# Reading a minibinder interface on KhpA

A methionine at the very start of the chain marks one end of this site on KhpA, a bacterial RNA-binding protein. From there the site runs across a helical face rich in alanine and isoleucine to a pair of arginines.

Target sequence: MKDLTEQMVKSVVDYPEQVEITEVEGTDSLILEIRVSQEDMGKVIGRNGRIINAMRTIVSAASAAKGSKRTSLEIIEPEGGSNSLGANRGNTWSA

The starting minibinder has 64 residues in three helices: SASEMLEYLLEVLKEAFGATDRHLEIVKKNVEAIWDEEGMSERRRYRFAKRLIEGVRAEAEASQ

In silico complex, binder last:
Amino acid sequence: MKDLTEQMVKSVVDYPEQVEITEVEGTDSLILEIRVSQEDMGKVIGRNGRIINAMRTIVSAASAAKGSKRTSLEIIEPEGGSNSLGANRGNTWSA
Amino acid sequence: SASEMLEYLLEVLKEAFGATDRHLEIVKKNVEAIWDEEGMSERRRYRFAKRLIEGVRAEAEASQ
């Protein structure tokens, strides 16, 4: 599902060269960690999470059809941003 | 057109993954939802669907 997720995310962002997808193996599932530029965070999430939820639903349907491991998508916020020291306060995009 | 490319994506999903009609309906609705939420032009919608076809084919090759 990594290749499908990568193509999908690159298609909605303004800086596709900054898209990074990392696979992390969980217990019975695969986690795809999605990293995009700070400017593209909102584009991948969408209003009320509509974009990321649509992506999760597409990936879920595709993995089920293929018989693959259950795949979860997680958007990883940029490290600290310009206020990197403030990360200790829990200032995150996903919160 | 973007609609024709989306239909092609669904055919590729069926062929490559053995997707059921239920899976195809889910994918179609959610691609359209992304198109609409992002306000994509016809050209971007076409490219989006075309890129997804490439991703599906790459996934099928990687899996066997």

Nothing here is measured in an assay: all structures and effects on binding are computed. Each candidate makes its substitutions in the best binder design so far and is compared with it.

## The target's N-terminus and the neighbouring alanines

E59D is predicted to bind more tightly than the starting design. Both glutamate and aspartate, on binder helix 3, hydrogen-bond to the backbone of target M1, K2, D3 and L4. Aspartate gives up a salt bridge to target K66 but keeps the backbone hydrogen bond to it, while binder V56 gains target L4 and binder F48 loses target V12. A carboxylate suits the exposed amides at the start of a helix, and the shorter one may seat the binder closer. E59D carries forward.

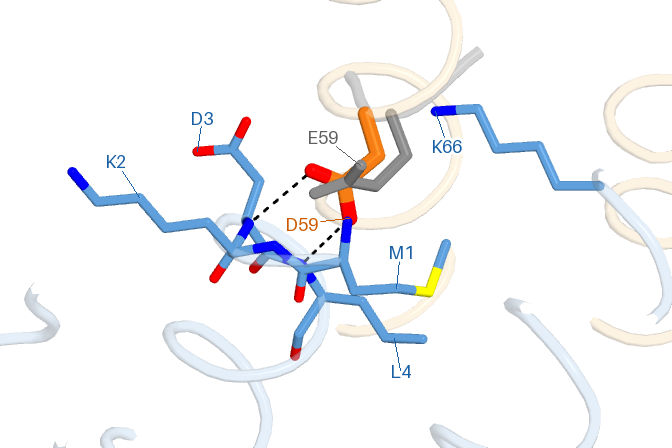
E59D beside target M1, K2, D3, L4 and K66, with the old side chain gray, the new one orange and target residues blue. Throughout, dashed lines are the polar contacts of just the one model drawn; the discussion ignores those that don't recur across predictions.

In the F17D/A19L/G55N candidate, modelled binding is far weaker than in the best design so far. Beforehand, binder F17 rests against target M1, A62, A65 and K66, while binder A19 and G55 only graze the surface. The candidate has no reliable bound structure. Burying a charge or crowding a close approach could be responsible, but the effects cannot be separated.

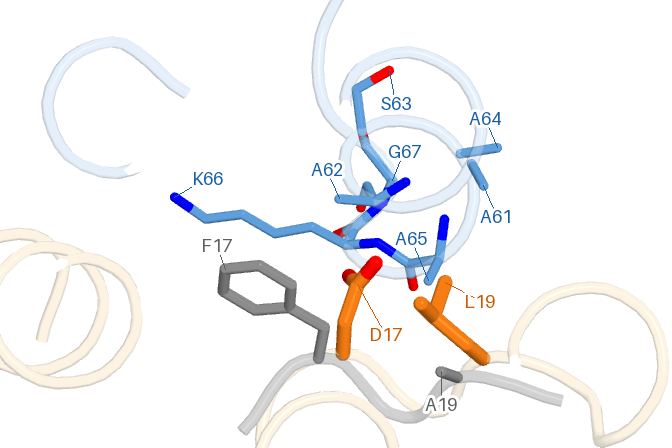
F17D and A19L, laid onto the earlier design's pose, near target A61 through G67.

F17W/E37Q/F48I is predicted to reduce affinity. Binder W17 keeps the phenylalanine's partners, but Q37 loses the salt bridges to target R47 and R50, and I48 no longer reaches target M8. Either loss could matter, as could the larger ring, and new contacts from binder R44 and R51 apparently do not compensate.

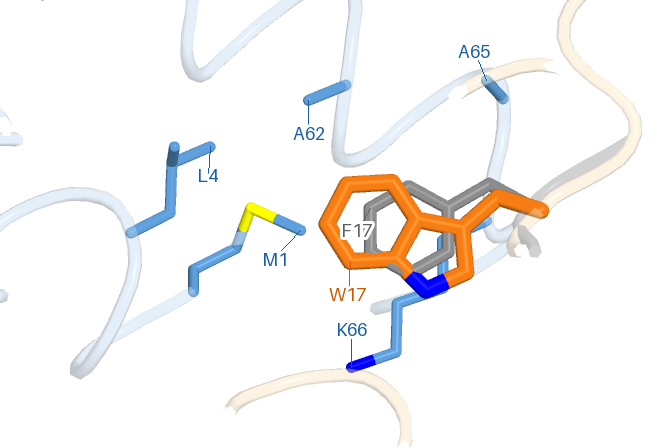
F17W among target M1, L4, A62, A65 and K66.

## Binder helix 2 along target I51, A54 and I58

I34A comes out as probably far looser than the best design so far in the prediction. The binder's isoleucine lies against target I51 and A54, and with alanine the binder cannot be placed with confidence. This nonpolar patch seems to need more than a methyl group to cover it.

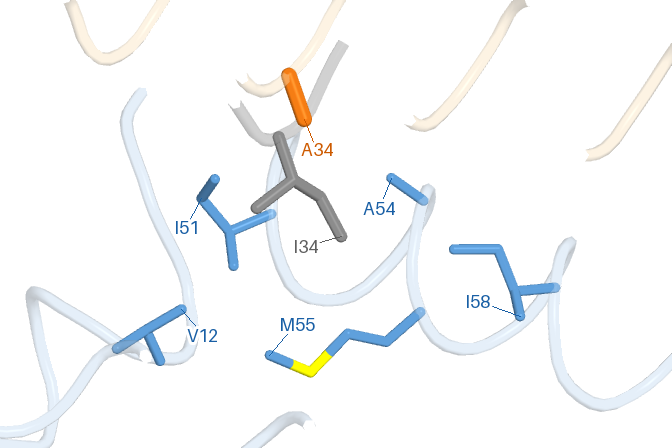
I34A, laid onto the earlier design's pose, with target V12, I51, A54, M55 and I58.

With E38A, the computed association with the target is stronger. The binder's glutamate presses on target I51, whereas alanine hardly reaches it. The likely benefit is removing a charge from a greasy surface, where it sheds water without finding a partner. E38A joins E59D in the best design so far.

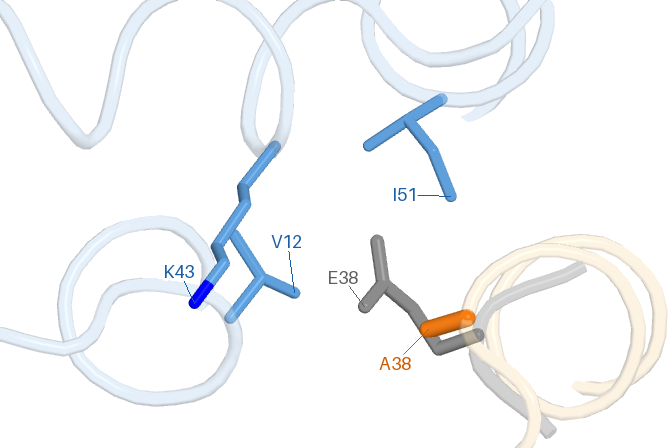
E38A near target V12, K43 and I51.

A33I is expected to be affinity-neutral. Isoleucine turns a glancing contact with target A54 into proper packing, and binder I34 picks up target M55. However, binder H23 loses target A64, and binder E37 loses its hydrogen bond to the target R47 backbone. The gains and losses may cancel, and this candidate is set aside.

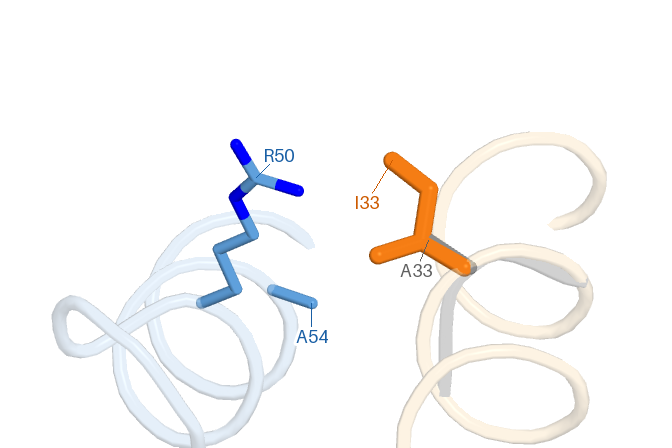
A33I beside target R50 and A54.

V31I is probably indistinguishable from the best design so far in predicted binding. Either side chain only brushes target I58, so the added carbon appears to buy nothing. Binder H23 again leaves target A64, at no evident cost. Valine stays.

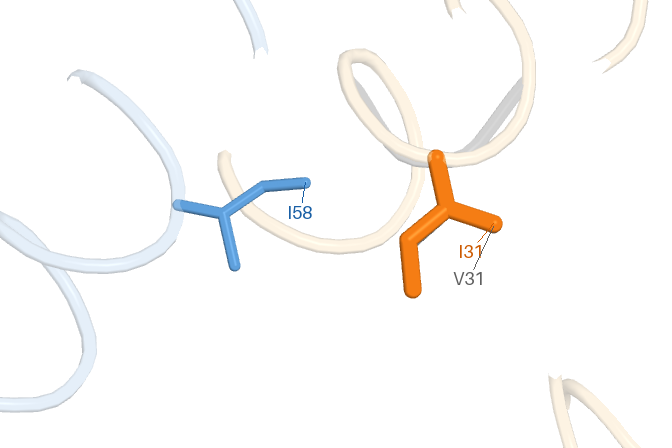
V31I next to target I58.

## Around target A61 to A65, and back to I51

In the A19Y candidate, predicted binding is far weaker. The alanine in this binder loop just skims target A65. Tyrosine contacts target A61, A62 and A65 and hydrogen-bonds to the A62 backbone. Meanwhile, binder F17 loses target A62 and A65, and binder I26 loses target A61. The new ring seems to displace packing that is worth more than its own.

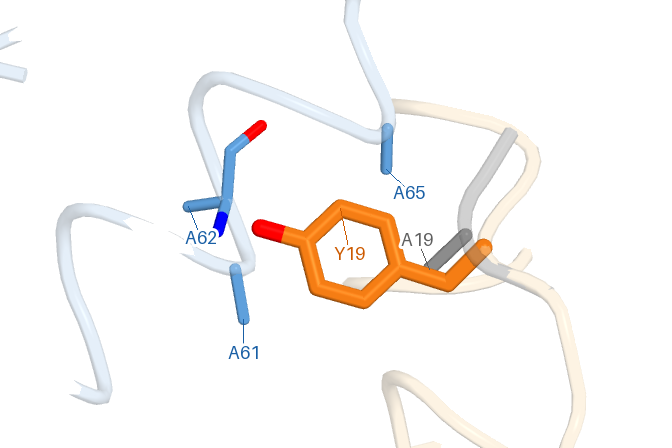
A19Y with target A61, A62 and A65.

For the modelled complex, F17Q/A19M/A58Y is a strongly affinity-reducing change. Of the phenylalanine's partners, binder Q17 retains only target K66. Binder M19 moves onto target A61, A62 and A65, binder I26 again loses A61, and binder D59 loses its backbone hydrogen bond to target K66. Binder Y58 touches target D3, as alanine does. The rearrangement resembles that of A19Y, although no single substitution can take the blame.

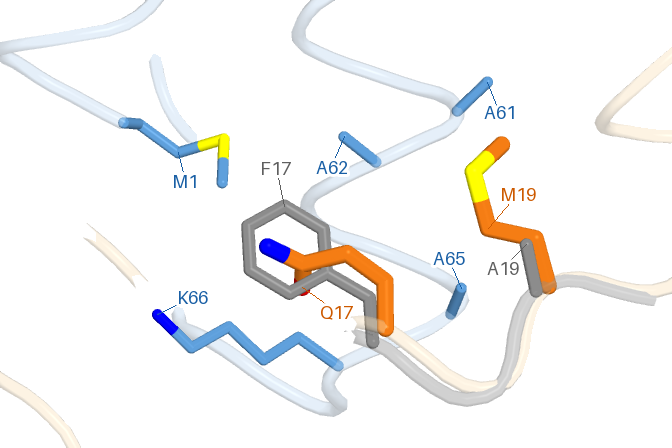
F17Q and A19M beside target M1, A61, A62, A65 and K66.

F17L/H23E/N30I is predicted to be much looser than the best design so far. It alters the binder's F17 ring, the histidine lying on target A64 and A65, and the asparagine nestled among target A54, T57 and I58. No dependable complex emerges, so there are no new contacts to show which change hurts.

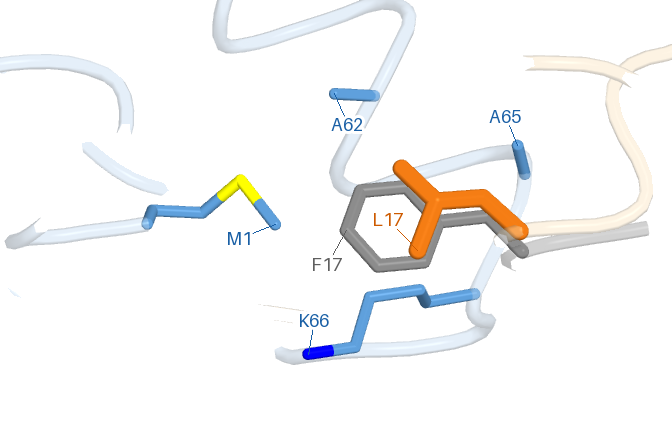
F17L among target M1, A62, A65 and K66.

With A38M, computed binding is about as strong as in the best design so far. Methionine reaches target V12 and I51, while binder E37 loses its hydrogen bond to the target R47 backbone and binder L52 loses target Q7. Small and large nonpolar residues fare alike here, which supports the idea that glutamate's problem is its charge. Alanine stays.

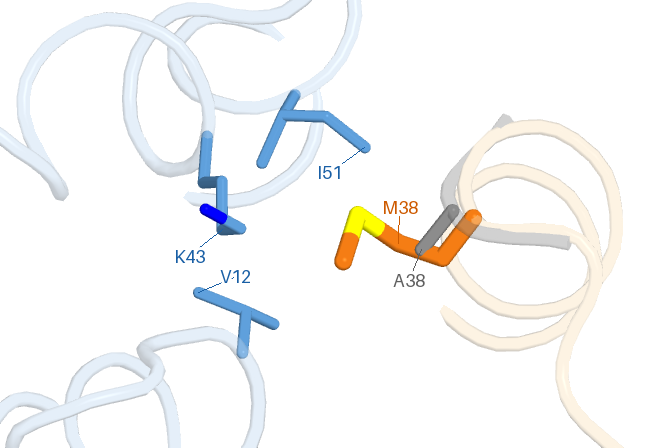
A38M near target V12, K43 and I51.

I26V is modelled as affinity-neutral. Valine still sits on target A61, so the shorter branched side chain appears sufficient, even though binder H23 slips off target A64. Isoleucine is retained.

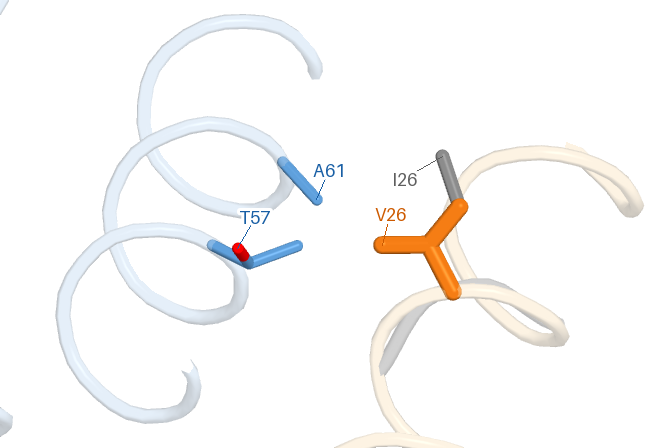
I26V beside target T57 and A61.

V27M is expected to bind more loosely than the best design so far. The binder's valine lightly touches target I58 and A61, while methionine packs against both and adds target A62. The contacts do not explain the decline, though crowding or the cost of ordering a flexible side chain might.

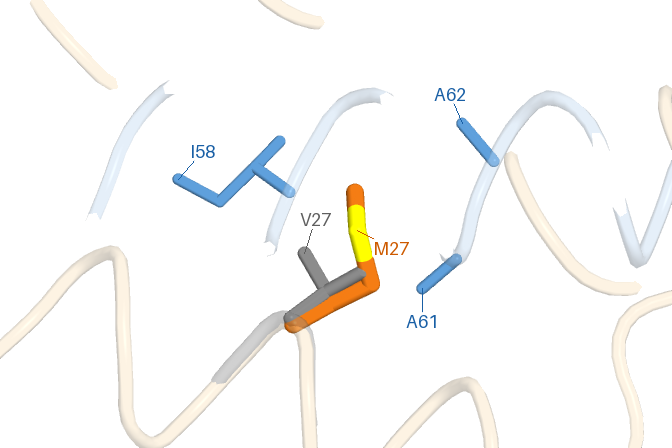
V27M with target I58, A61 and A62.

## The central face and its margins

In the A33I/L52M/E61A candidate, predicted binding is stronger. Binder M52 keeps leucine's contacts with target L4 and M8 and trades target Q7 for I58, bridging two target helices. Binder I33 covers target A54, binder H23 leaves target A64, and binder position 61 has no lasting contact before or after. The methionine bridge is a plausible explanation, since A33I alone is neutral, but neither L52M nor E61A is tested separately. All three carry forward.

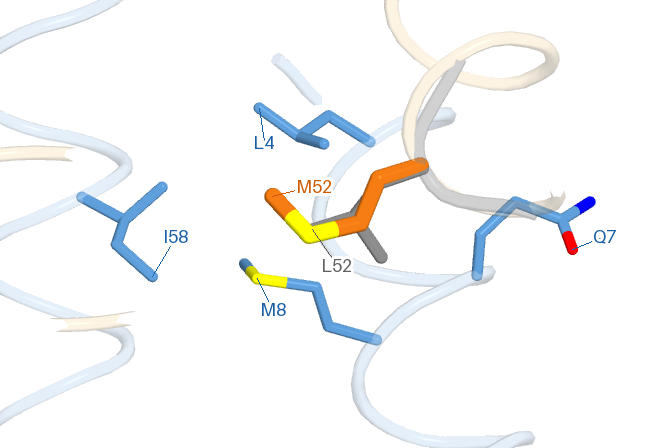
L52M among target L4, Q7, M8 and I58.

W35F is neutral for computed affinity. Neither aromatic residue at this binder position keeps a steady hold on the target, which presumably explains the indifference. Tryptophan stays.

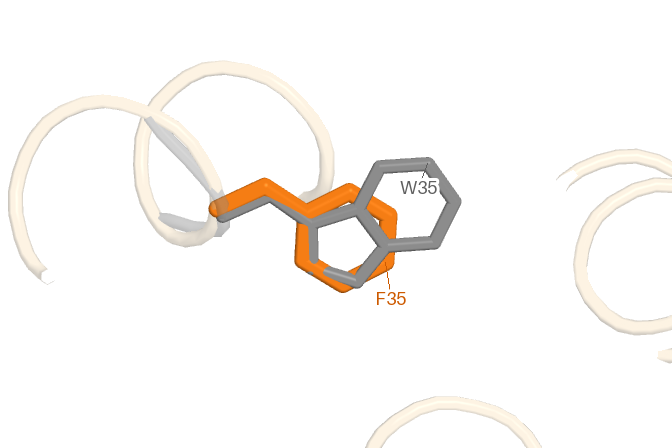
W35F, with no target residue close enough to be drawn.

I34L is predicted to bind much like the best design so far. Leucine keeps target A54 and adds M55. Binder V31 takes over from V27 against target I58, and binder I33 loses target A54. Together with I34A, this suggests that nonpolar bulk matters here more than exact branching. Isoleucine stays.

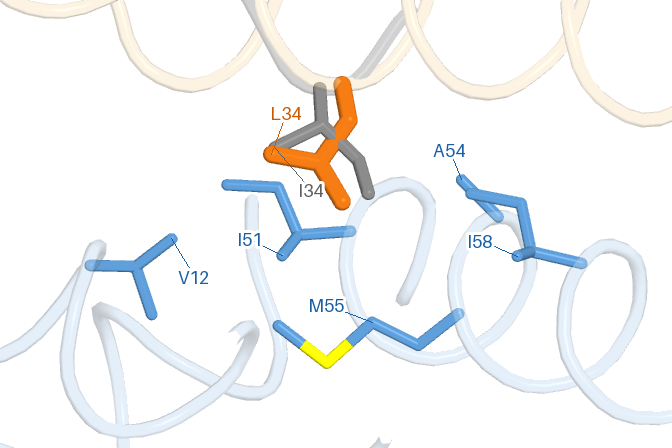
I34L with target V12, I51, A54, M55 and I58.

With E54D, modelled binding is about as strong as before. The binder's glutamate only grazes target Q7, and aspartate makes no persistent contact, so there seems little to lose. The substitution is not kept.

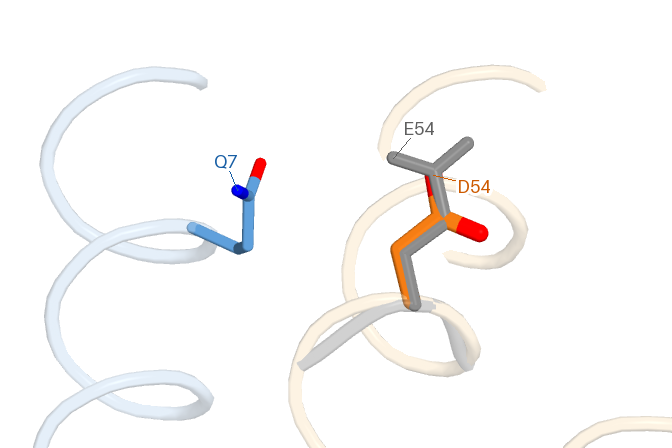
E54D near target Q7.

## The interface as a whole

The best design overall is A33I/E38A/L52M/E59D/E61A, which is predicted to bind far better than the start.

Its sequence: SASEMLEYLLEVLKEAFGATDRHLEIVKKNVEIIWDEAGMSERRRYRFAKRMIEGVRADAAASQ

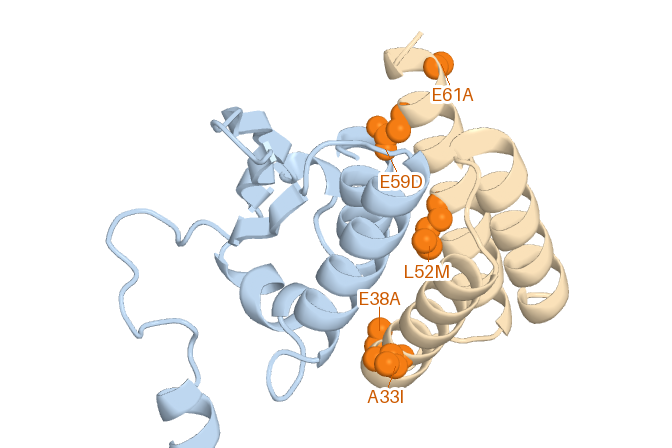
The whole final complex, with the target pale blue, the binder pale orange and side chains that differ from the start shown as orange spheres.

At the target's N-terminus, the predictions favor aspartate over glutamate at binder position 59, facing the backbone of target M1 to L4. They also favor keeping binder F17 against target M1, A62, A65 and K66, and binder E37 paired with target R47 and R50. The evidence for those last two, as for binder H23, N30 and F48, comes only from contacts and combined substitutions.

Across the middle, the favored binder has isoleucine or leucine at 34 over target A54, isoleucine or valine at 26 on target A61, and an uncharged residue such as alanine or methionine at 38 beside target I51. Binder F48 and M52 cover target M8, with the methionine also reaching target L4 and I58. Binder positions 31, 33, 35 and 54 tolerate the substitutions tried.

The predictions argue against shrinking binder position 34 to alanine, leaving a carboxylate at 38, lengthening 27 to methionine, or placing a bulky residue at 19, where it appears to compete with binder F17 and I26 for the target's alanine patch.